The target was a type II toxin-antitoxin system RelE/ParE family toxin from Gammaproteobacteria.

Target sequence: MQTTKKKKMLTFIETPVFSKSWAAIANDDELSKLQEELMAMPEAGDVIQGTGGVRKLRFGSGNKGKQGGSRVIYFNKLCDGKIYLLLAYPKSVMDDLTSDQKKKLADLAKEL

Starting minibinder sequence: EKKEEYKYIFPSKKPNELFFSLFEILYPEKLKNLSYKEKLEEFAKYLGGSSSDDNAYYADAKGIEIRVFRDENGKVESLDFSIRIRTLSQ

The predicted pose of the binder on its target:
Amino acid sequence: MQTTKKKKMLTFIETPVFSKSWAAIANDDELSKLQEELMAMPEAGDVIQGTGGVRKLRFGSGNKGKQGGSRVIYFNKLCDGKIYLLLAYPKSVMDDLTSDQKKKLADLAKEL
Amino acid sequence: EKKEEYKYIFPSKKPNELFFSLFEILYPEKLKNLSYKEKLEEFAKYLGGSSSDDNAYYADAKGIEIRVFRDENGKVESLDFSIRIRTLSQ
Repeated sequence: MQTTKKKKMLTFIETPVFSKSWAAIANDDELSKLQEELMAMPEAGDVIQGTGGVRKLRFGSGNKGKQGGSRVIYFNKLCDGKIYLLLAYPKSVMDDLTSDQKKKLADLAKEL
Repeated sequence: EKKEEYKYIFPSKKPNELFFSLFEILYPEKLKNLSYKEKLEEFAKYLGGSSSDDNAYYADAKGIEIRVFRDENGKVESLDFSIRIRTLSQ
């Protein structure tokens, strides 16, 4: 008996802040690579504590390599097959999120 | 295969605090001493580029569309914008 696998589909929703912040640090080919990585591993990166499931993923771009690349903040709503790309920034802009920033992300995730 | 579309987000006359907070996360120093209306002006500039005019509609090079609604004193009251959606399948 042949088991038919369901076709895996994920919908990537870019916030306007993500679209602008990503464009400042990377290109569309690199976005496609990020999306393929998340297709393969939809829970990649680390959960940001206190946010109700918002994740931070390190993503390498250009000549800087993975460790010198960008950070992507996203929310995975797997029950709906959706990934919300929230914002992106280079390593040099932000190290750790403040408690206020984490609260903003938590409040955002409640509405998604 | 990949499908791409754009959807408008139409918050009420009030700004969509949901997405505005992401802008505040990225640019806290820029916004630190600004009034709420001034912060909205900066957000509109960020989303729509460098021009600050009374145009209620314009788009950047990526096809993201932004409409700026102003009150009777010319201050930004609310924003509508499109979001990019891509669906990938294996």

Every structure and binding outcome described here was computed rather than measured.

The first design carried the binder edits E24→D/I25→V, and predicted binding was essentially unchanged. Both edits shortened side chains in helix 1. D24 still lay against target K104, while V25 lost target M94 but kept isoleucine's other contacts, including a backbone hydrogen bond to target Q101. The reach to M94 thus appeared dispensable. The starting sequence remained the baseline.

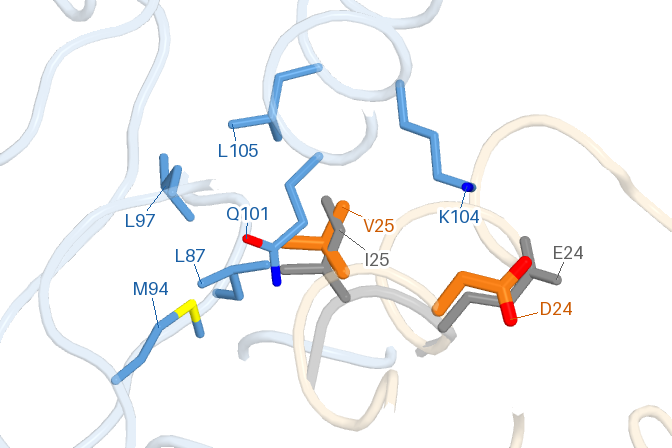
Binder edits E24→D/I25→V near target L87, M94, Q101, K104 and L105, with old side chains in gray, new ones in orange and target residues in blue. In every panel, a dashed line is a polar contact in that particular model; the text follows the consensus of the predictions, so the two can differ.

E24→F/S89→V also left predicted binding about the same. Phenylalanine rested on target K104 as glutamate had, suggesting that binder position 24 did not need a negative charge. In strand 6, valine settled against target K7 and M9, which serine had only grazed, but the added packing brought no evident benefit.

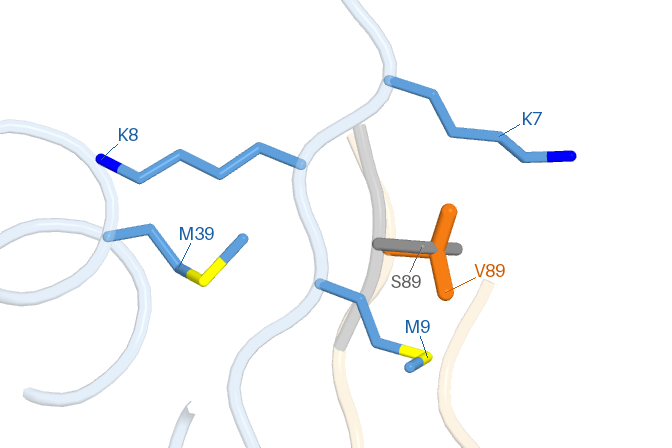
Binder edit S89→V beside target K7, K8, M9 and M39.

With L88→I, predicted binding was reduced. This strand 6 residue kept its backbone hydrogen bond with target L10 and its packing against target F12, Q35 and M39. Elsewhere, binder K2 lost its hydrogen bond to target S32, and binder I64 met target P16. Isoleucine branches closer to the backbone than leucine and may have fitted less comfortably, although its contacts did not reveal a cause.

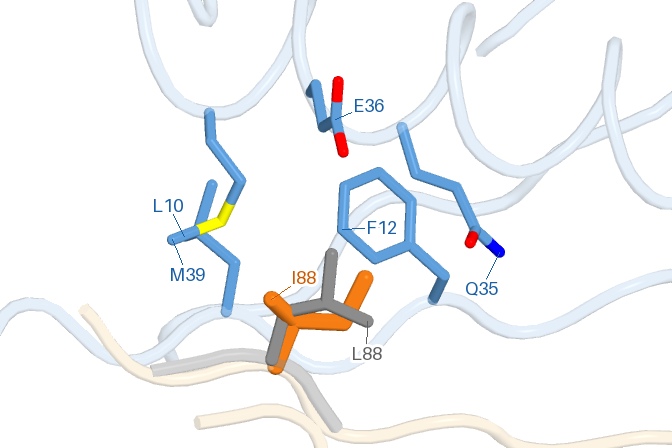
Binder edit L88→I among target L10, F12, Q35 and M39.

Predicted binding held steady with E24→Y/I85→Y. Y24 stayed against target K104, and in strand 6 the larger Y85 covered target T11 as well as I13. Binder F10 gained packing on target T15, Y84 and L112, while binder K2 and Y46 lost hydrogen bonds. These gains and losses may have offset one another.

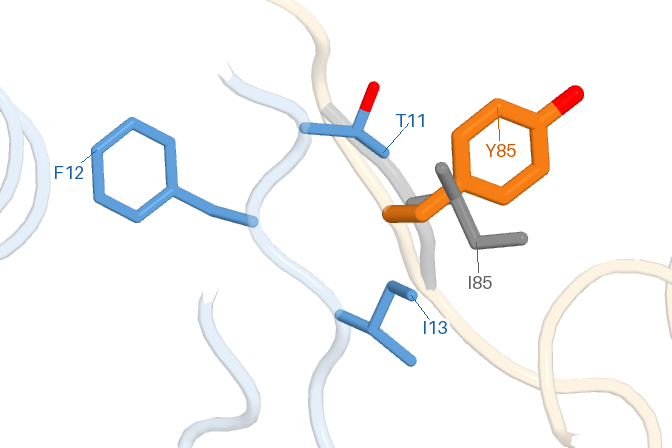
Binder edit I85→Y alongside target T11, F12 and I13.

The pair L22→R/K62→M greatly reduced predicted binding, and the binder could no longer be placed reliably on the target. In the baseline, L22 of helix 1 sat in a largely nonpolar pocket formed by target T15, V17, L86, L87 and L108, whereas the loop residue K62 only brushed target S19 and A23. Burying a charge is costly, so arginine was the likelier cause, though neither edit was tested alone.

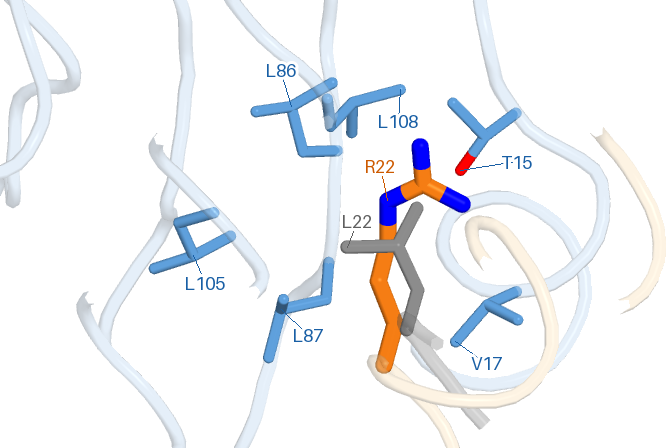
Binder edit L22→R with target T15, V17, L86, L87 and L108.

E17→K made no appreciable difference to predicted binding. Neither side chain at this helix 1 position made lasting contact with the target, which probably explained why the charge could be reversed. A salt bridge appeared between binder E24 and target K104 without any clear advantage.

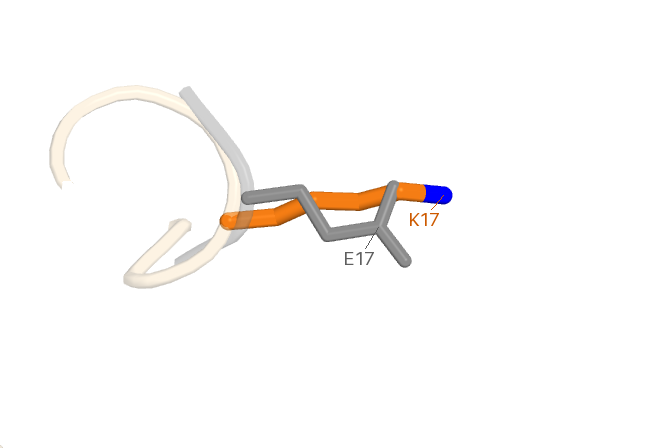
Binder edit E17→K, with no target residue near enough to show.

After L22→V, predicted binding was roughly unchanged. Valine still touched target V17 and L87 but no longer reached T15, L86 or L108, and the neighboring binder residues S21 and I25 also lost some packing. The pocket apparently tolerated being underfilled by a smaller nonpolar residue.

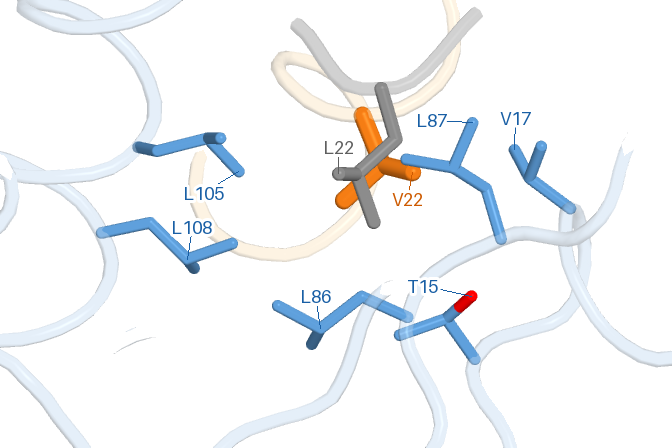
Binder edit L22→V among target T15, V17, L86, L87 and L108.

R84→N reduced predicted binding. In strand 6, arginine had paired its backbone with target E14 and formed salt bridges to target E14 and D28. The short, neutral asparagine held no stable contact, and the binder shifted, losing the salt bridge from its R86 to target D28 and the hydrogen bond from its T87 to target T11. A long, positive side chain probably helped hold the strand against this acidic patch.

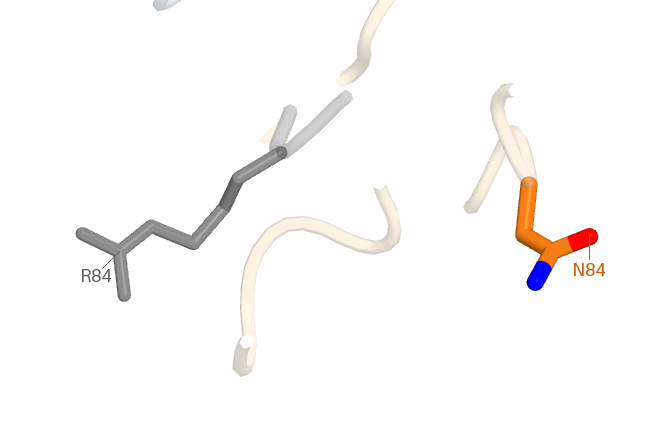
Binder edit R84→N, with the old binder superimposed on the new pose and no target residue near enough to show.

The design with L47→W showed little change in predicted binding. Leucine in helix 3 had touched target P16, and the broad tryptophan ring extended to target V17 and K20 as well. Next to it, however, binder Y46 lost its packing on V17 and its hydrogen bond to the backbone of target S21. The extra bulk seemed to trade one set of contacts for another.

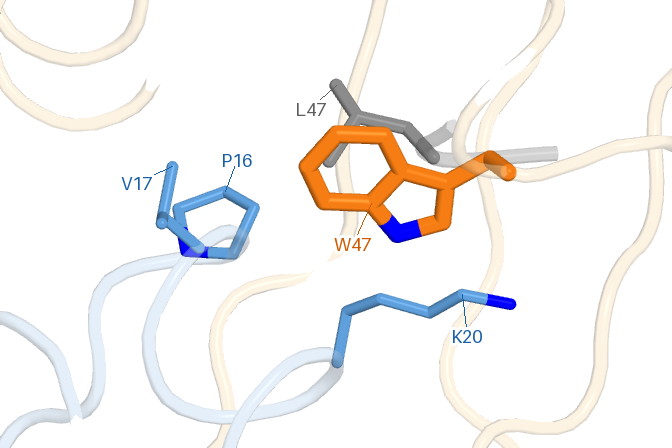
Binder edit L47→W beside target P16, V17 and K20.

With F20→L, predicted binding was improved. Neither residue at this helix 1 position engaged the target consistently, and elsewhere binder L26 and Y46 lost their packing on target L87 and V17, respectively. The contacts therefore did not explain the gain, though leucine may have helped the helix settle within the binder's own fold. This design became the baseline.

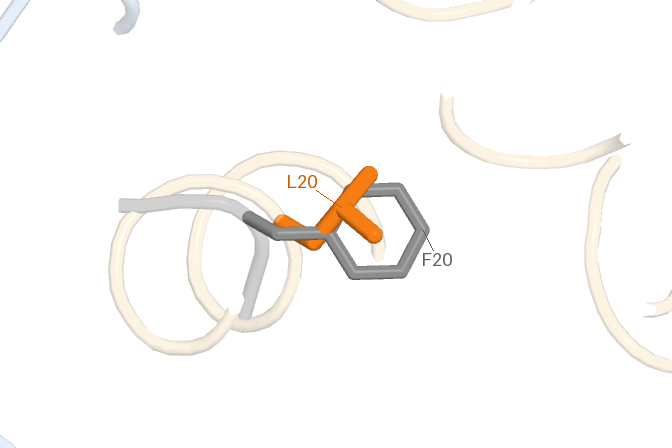
Binder edit F20→L, with no target residue within drawing range.

Adding V76→I left predicted binding effectively unchanged. The edit enlarged a loop side chain by one carbon, and neither valine nor isoleucine had a persistent partner on the target. The edit was not kept.

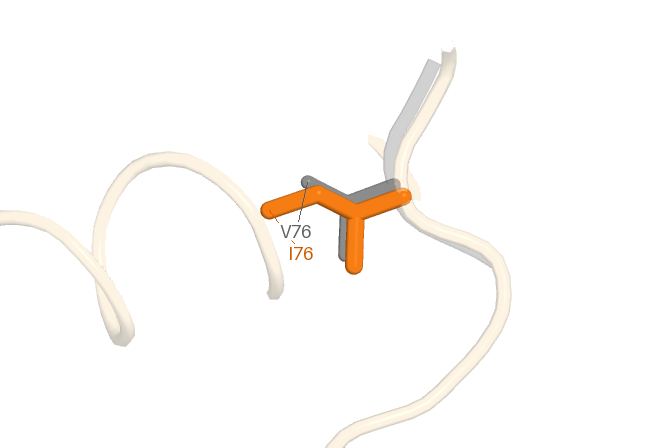
Binder edit V76→I, with no target residue close enough to draw.

For E17→K/K62→G, predicted binding stayed level with the baseline. Position 17 again made no lasting target contact. In this baseline, binder K62 formed a salt bridge with target D28, whereas glycine merely skimmed target S19 and A23. The bridge seemed to be worth little, as is common when charged groups can interact with water instead.

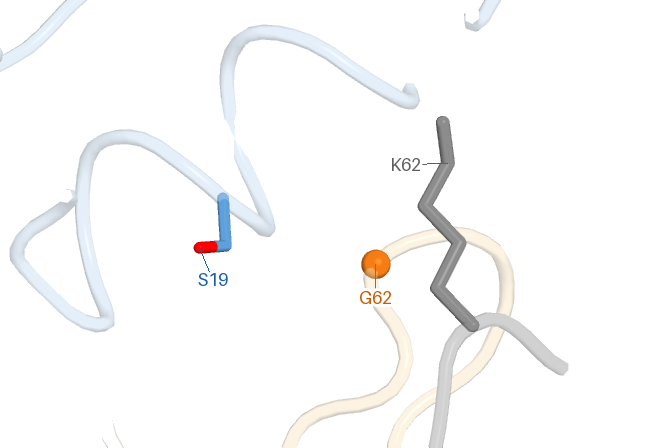
Binder edit K62→G near target S19, with the old binder superimposed on the new pose.

The pair A44→L/K62→T improved predicted binding. Threonine gave up the loop's salt bridge to target D28 and rested against target S19, while position 44 in helix 3 had no stable target contact before or after. Binder S12 also gained a hydrogen bond to target E111, and binder I64 packed against target P16. A compact loop residue or fuller packing within the binder might have adjusted the fit, but the effects could not be separated. Both edits joined F20→L in the new baseline.

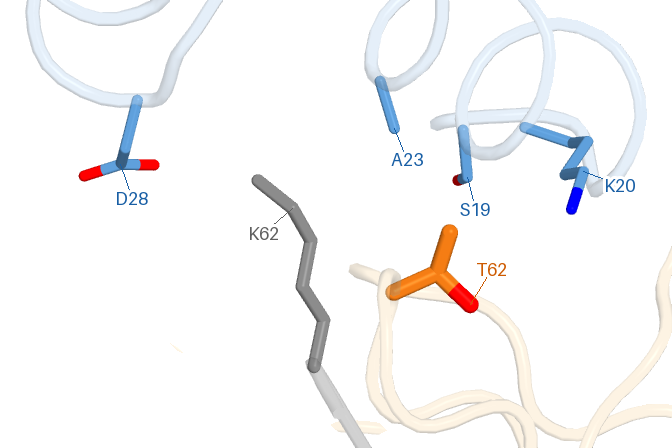
Binder edit K62→T near target S19, K20, A23 and D28.

Predicted binding was sharply reduced by P11→V/L88→R. Arginine kept leucine's contacts and added hydrogen bonds to target S32 and Q35 and a salt bridge to target E36. The loop residue at position 11 moved from target Y84 to L112, and the adjacent binder F10 lost target I13, T15 and Y84. Either the disturbed loop or a charge beside the nonpolar target F12 and M39 could have been responsible. Extra polar contacts did not guarantee a better design.

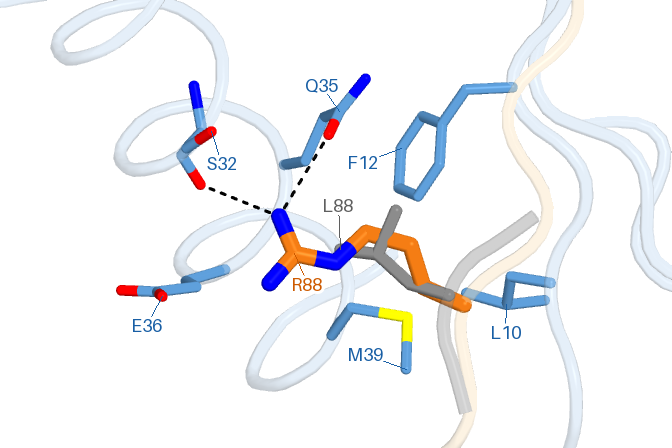
Binder edit L88→R among target F12, S32, Q35, E36 and M39.

L22→F gave reduced predicted binding. Phenylalanine touched the same target residues as leucine, namely T15, V17, L86, L87 and L108, so no lost contact accounted for the result. Since the smaller valine had been tolerated, the rigid ring was probably too large or the wrong shape for the pocket.

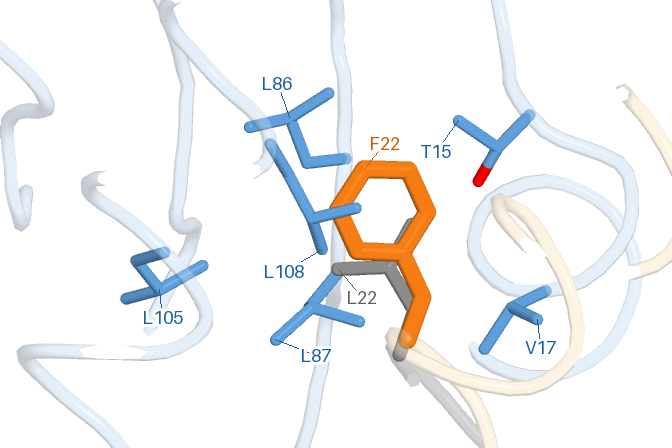
Binder edit L22→F surrounded by target T15, V17, L86, L87 and L108.

With Y46→Q/L47→P, predicted binding was greatly reduced. Glutamine kept a backbone hydrogen bond to target K20 but lost tyrosine's packing on that lysine and its hydrogen bond to the backbone of target S21. Position 47 left target P16 for A24. Proline lacks the backbone NH used in helical hydrogen bonding and may have distorted helix 3, although removal of the tyrosine could also have contributed.

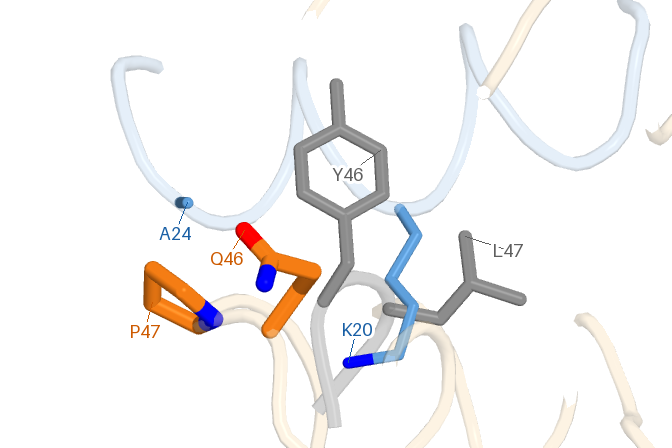
Binder edits Y46→Q/L47→P near target K20 and A24, with the old binder superimposed on the new pose.

T62→N/L88→P brought a large reduction in predicted binding. Proline still lay against target F12, Q35 and M39, but the backbone hydrogen bond with target L10 was gone, consistent with its inability to donate one. Asparagine at position 62 made only glancing contact with target E14 and S19. Disrupted pairing of strand 6 was the more plausible cause, though the loop edit could not be excluded.

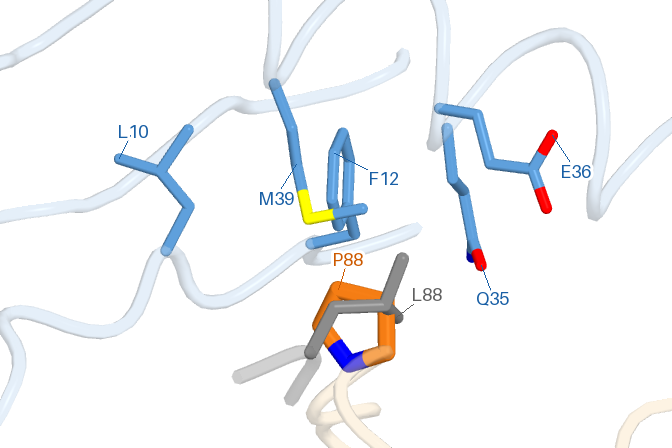
Binder edit L88→P beside target L10, F12, Q35 and M39.

Predicted binding was reduced after F19→N. The phenylalanine in helix 1 had covered target T15 and P16, whereas the small, polar asparagine reached only P16. Binder F10 also lost target I13, Y84 and L112, suggesting that the F19 ring supported a wider nonpolar patch. A new salt bridge from binder D60 to target K20 evidently did not compensate.

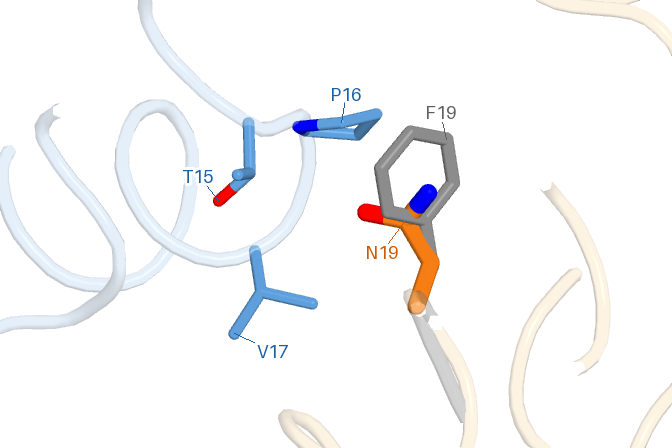
Binder edit F19→N next to target T15, P16 and V17.

L22→Y reduced predicted binding as well. Like phenylalanine, tyrosine retained all of leucine's target partners, so the contacts again offered no explanation. The agreement between the two aromatic residues pointed to ring size or shape, more than the hydroxyl group, as the likely difficulty.

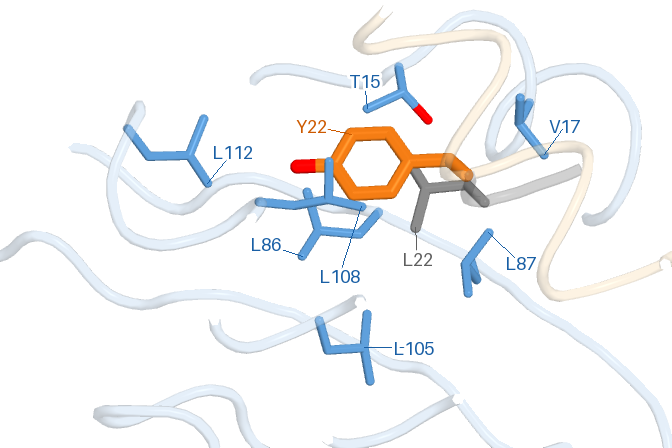
Binder edit L22→Y among target T15, V17, L86, L87, L108 and L112.

The best design overall carried F20→L/A44→L/K62→T. Its predicted binding was greatly improved over the start, and its interface was modelled with confidence.

Final minibinder sequence: EKKEEYKYIFPSKKPNELFLSLFEILYPEKLKNLSYKEKLEEFLKYLGGSSSDDNAYYADATGIEIRVFRDENGKVESLDFSIRIRTLSQ

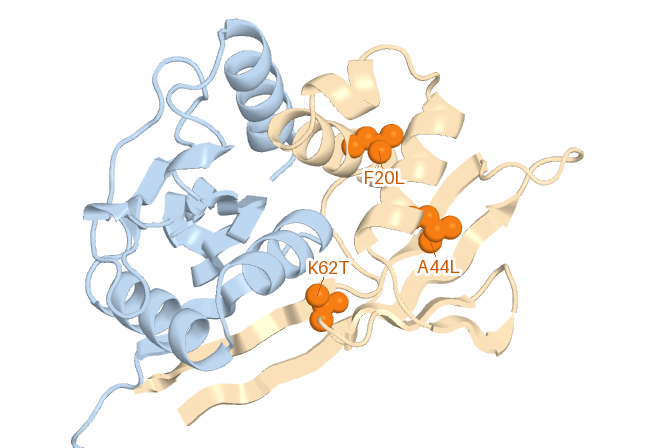
The final complex, with the target in pale blue, the binder in pale orange and the side chains of F20→L/A44→L/K62→T as orange spheres.

Taken together, the predictions favored a binder whose strand 6 paired with the target backbone, through binder R84, R86, L88 and Q90 opposite target E14, F12, L10 and K8. Position 84 did better with a long, positive side chain near target E14 than with a short, neutral one. Position 88 did best with leucine against target F12, Q35 and M39. Even isoleucine fell short there, and designs containing arginine or proline at that site fared much worse, although each carried a second edit.

In the binder's helices, the predictions favored a modest aliphatic residue at position 22, either leucine or valine, and argued against aromatic rings and probably charge in that pocket. They preferred phenylalanine to a small polar residue at position 19, over target T15 and P16. In helix 3, they supported keeping Y46 near target K20 and S21, with leucine or tryptophan at position 47, and avoiding the glutamine and proline combination.

Binder positions 17, 24, 25, 76, 85 and 89 tolerated the edits tried. The predicted gains came with the main contacts preserved, from leucine at position 20 and from leucine at 44 together with threonine at 62, residues that touched the target little or not at all.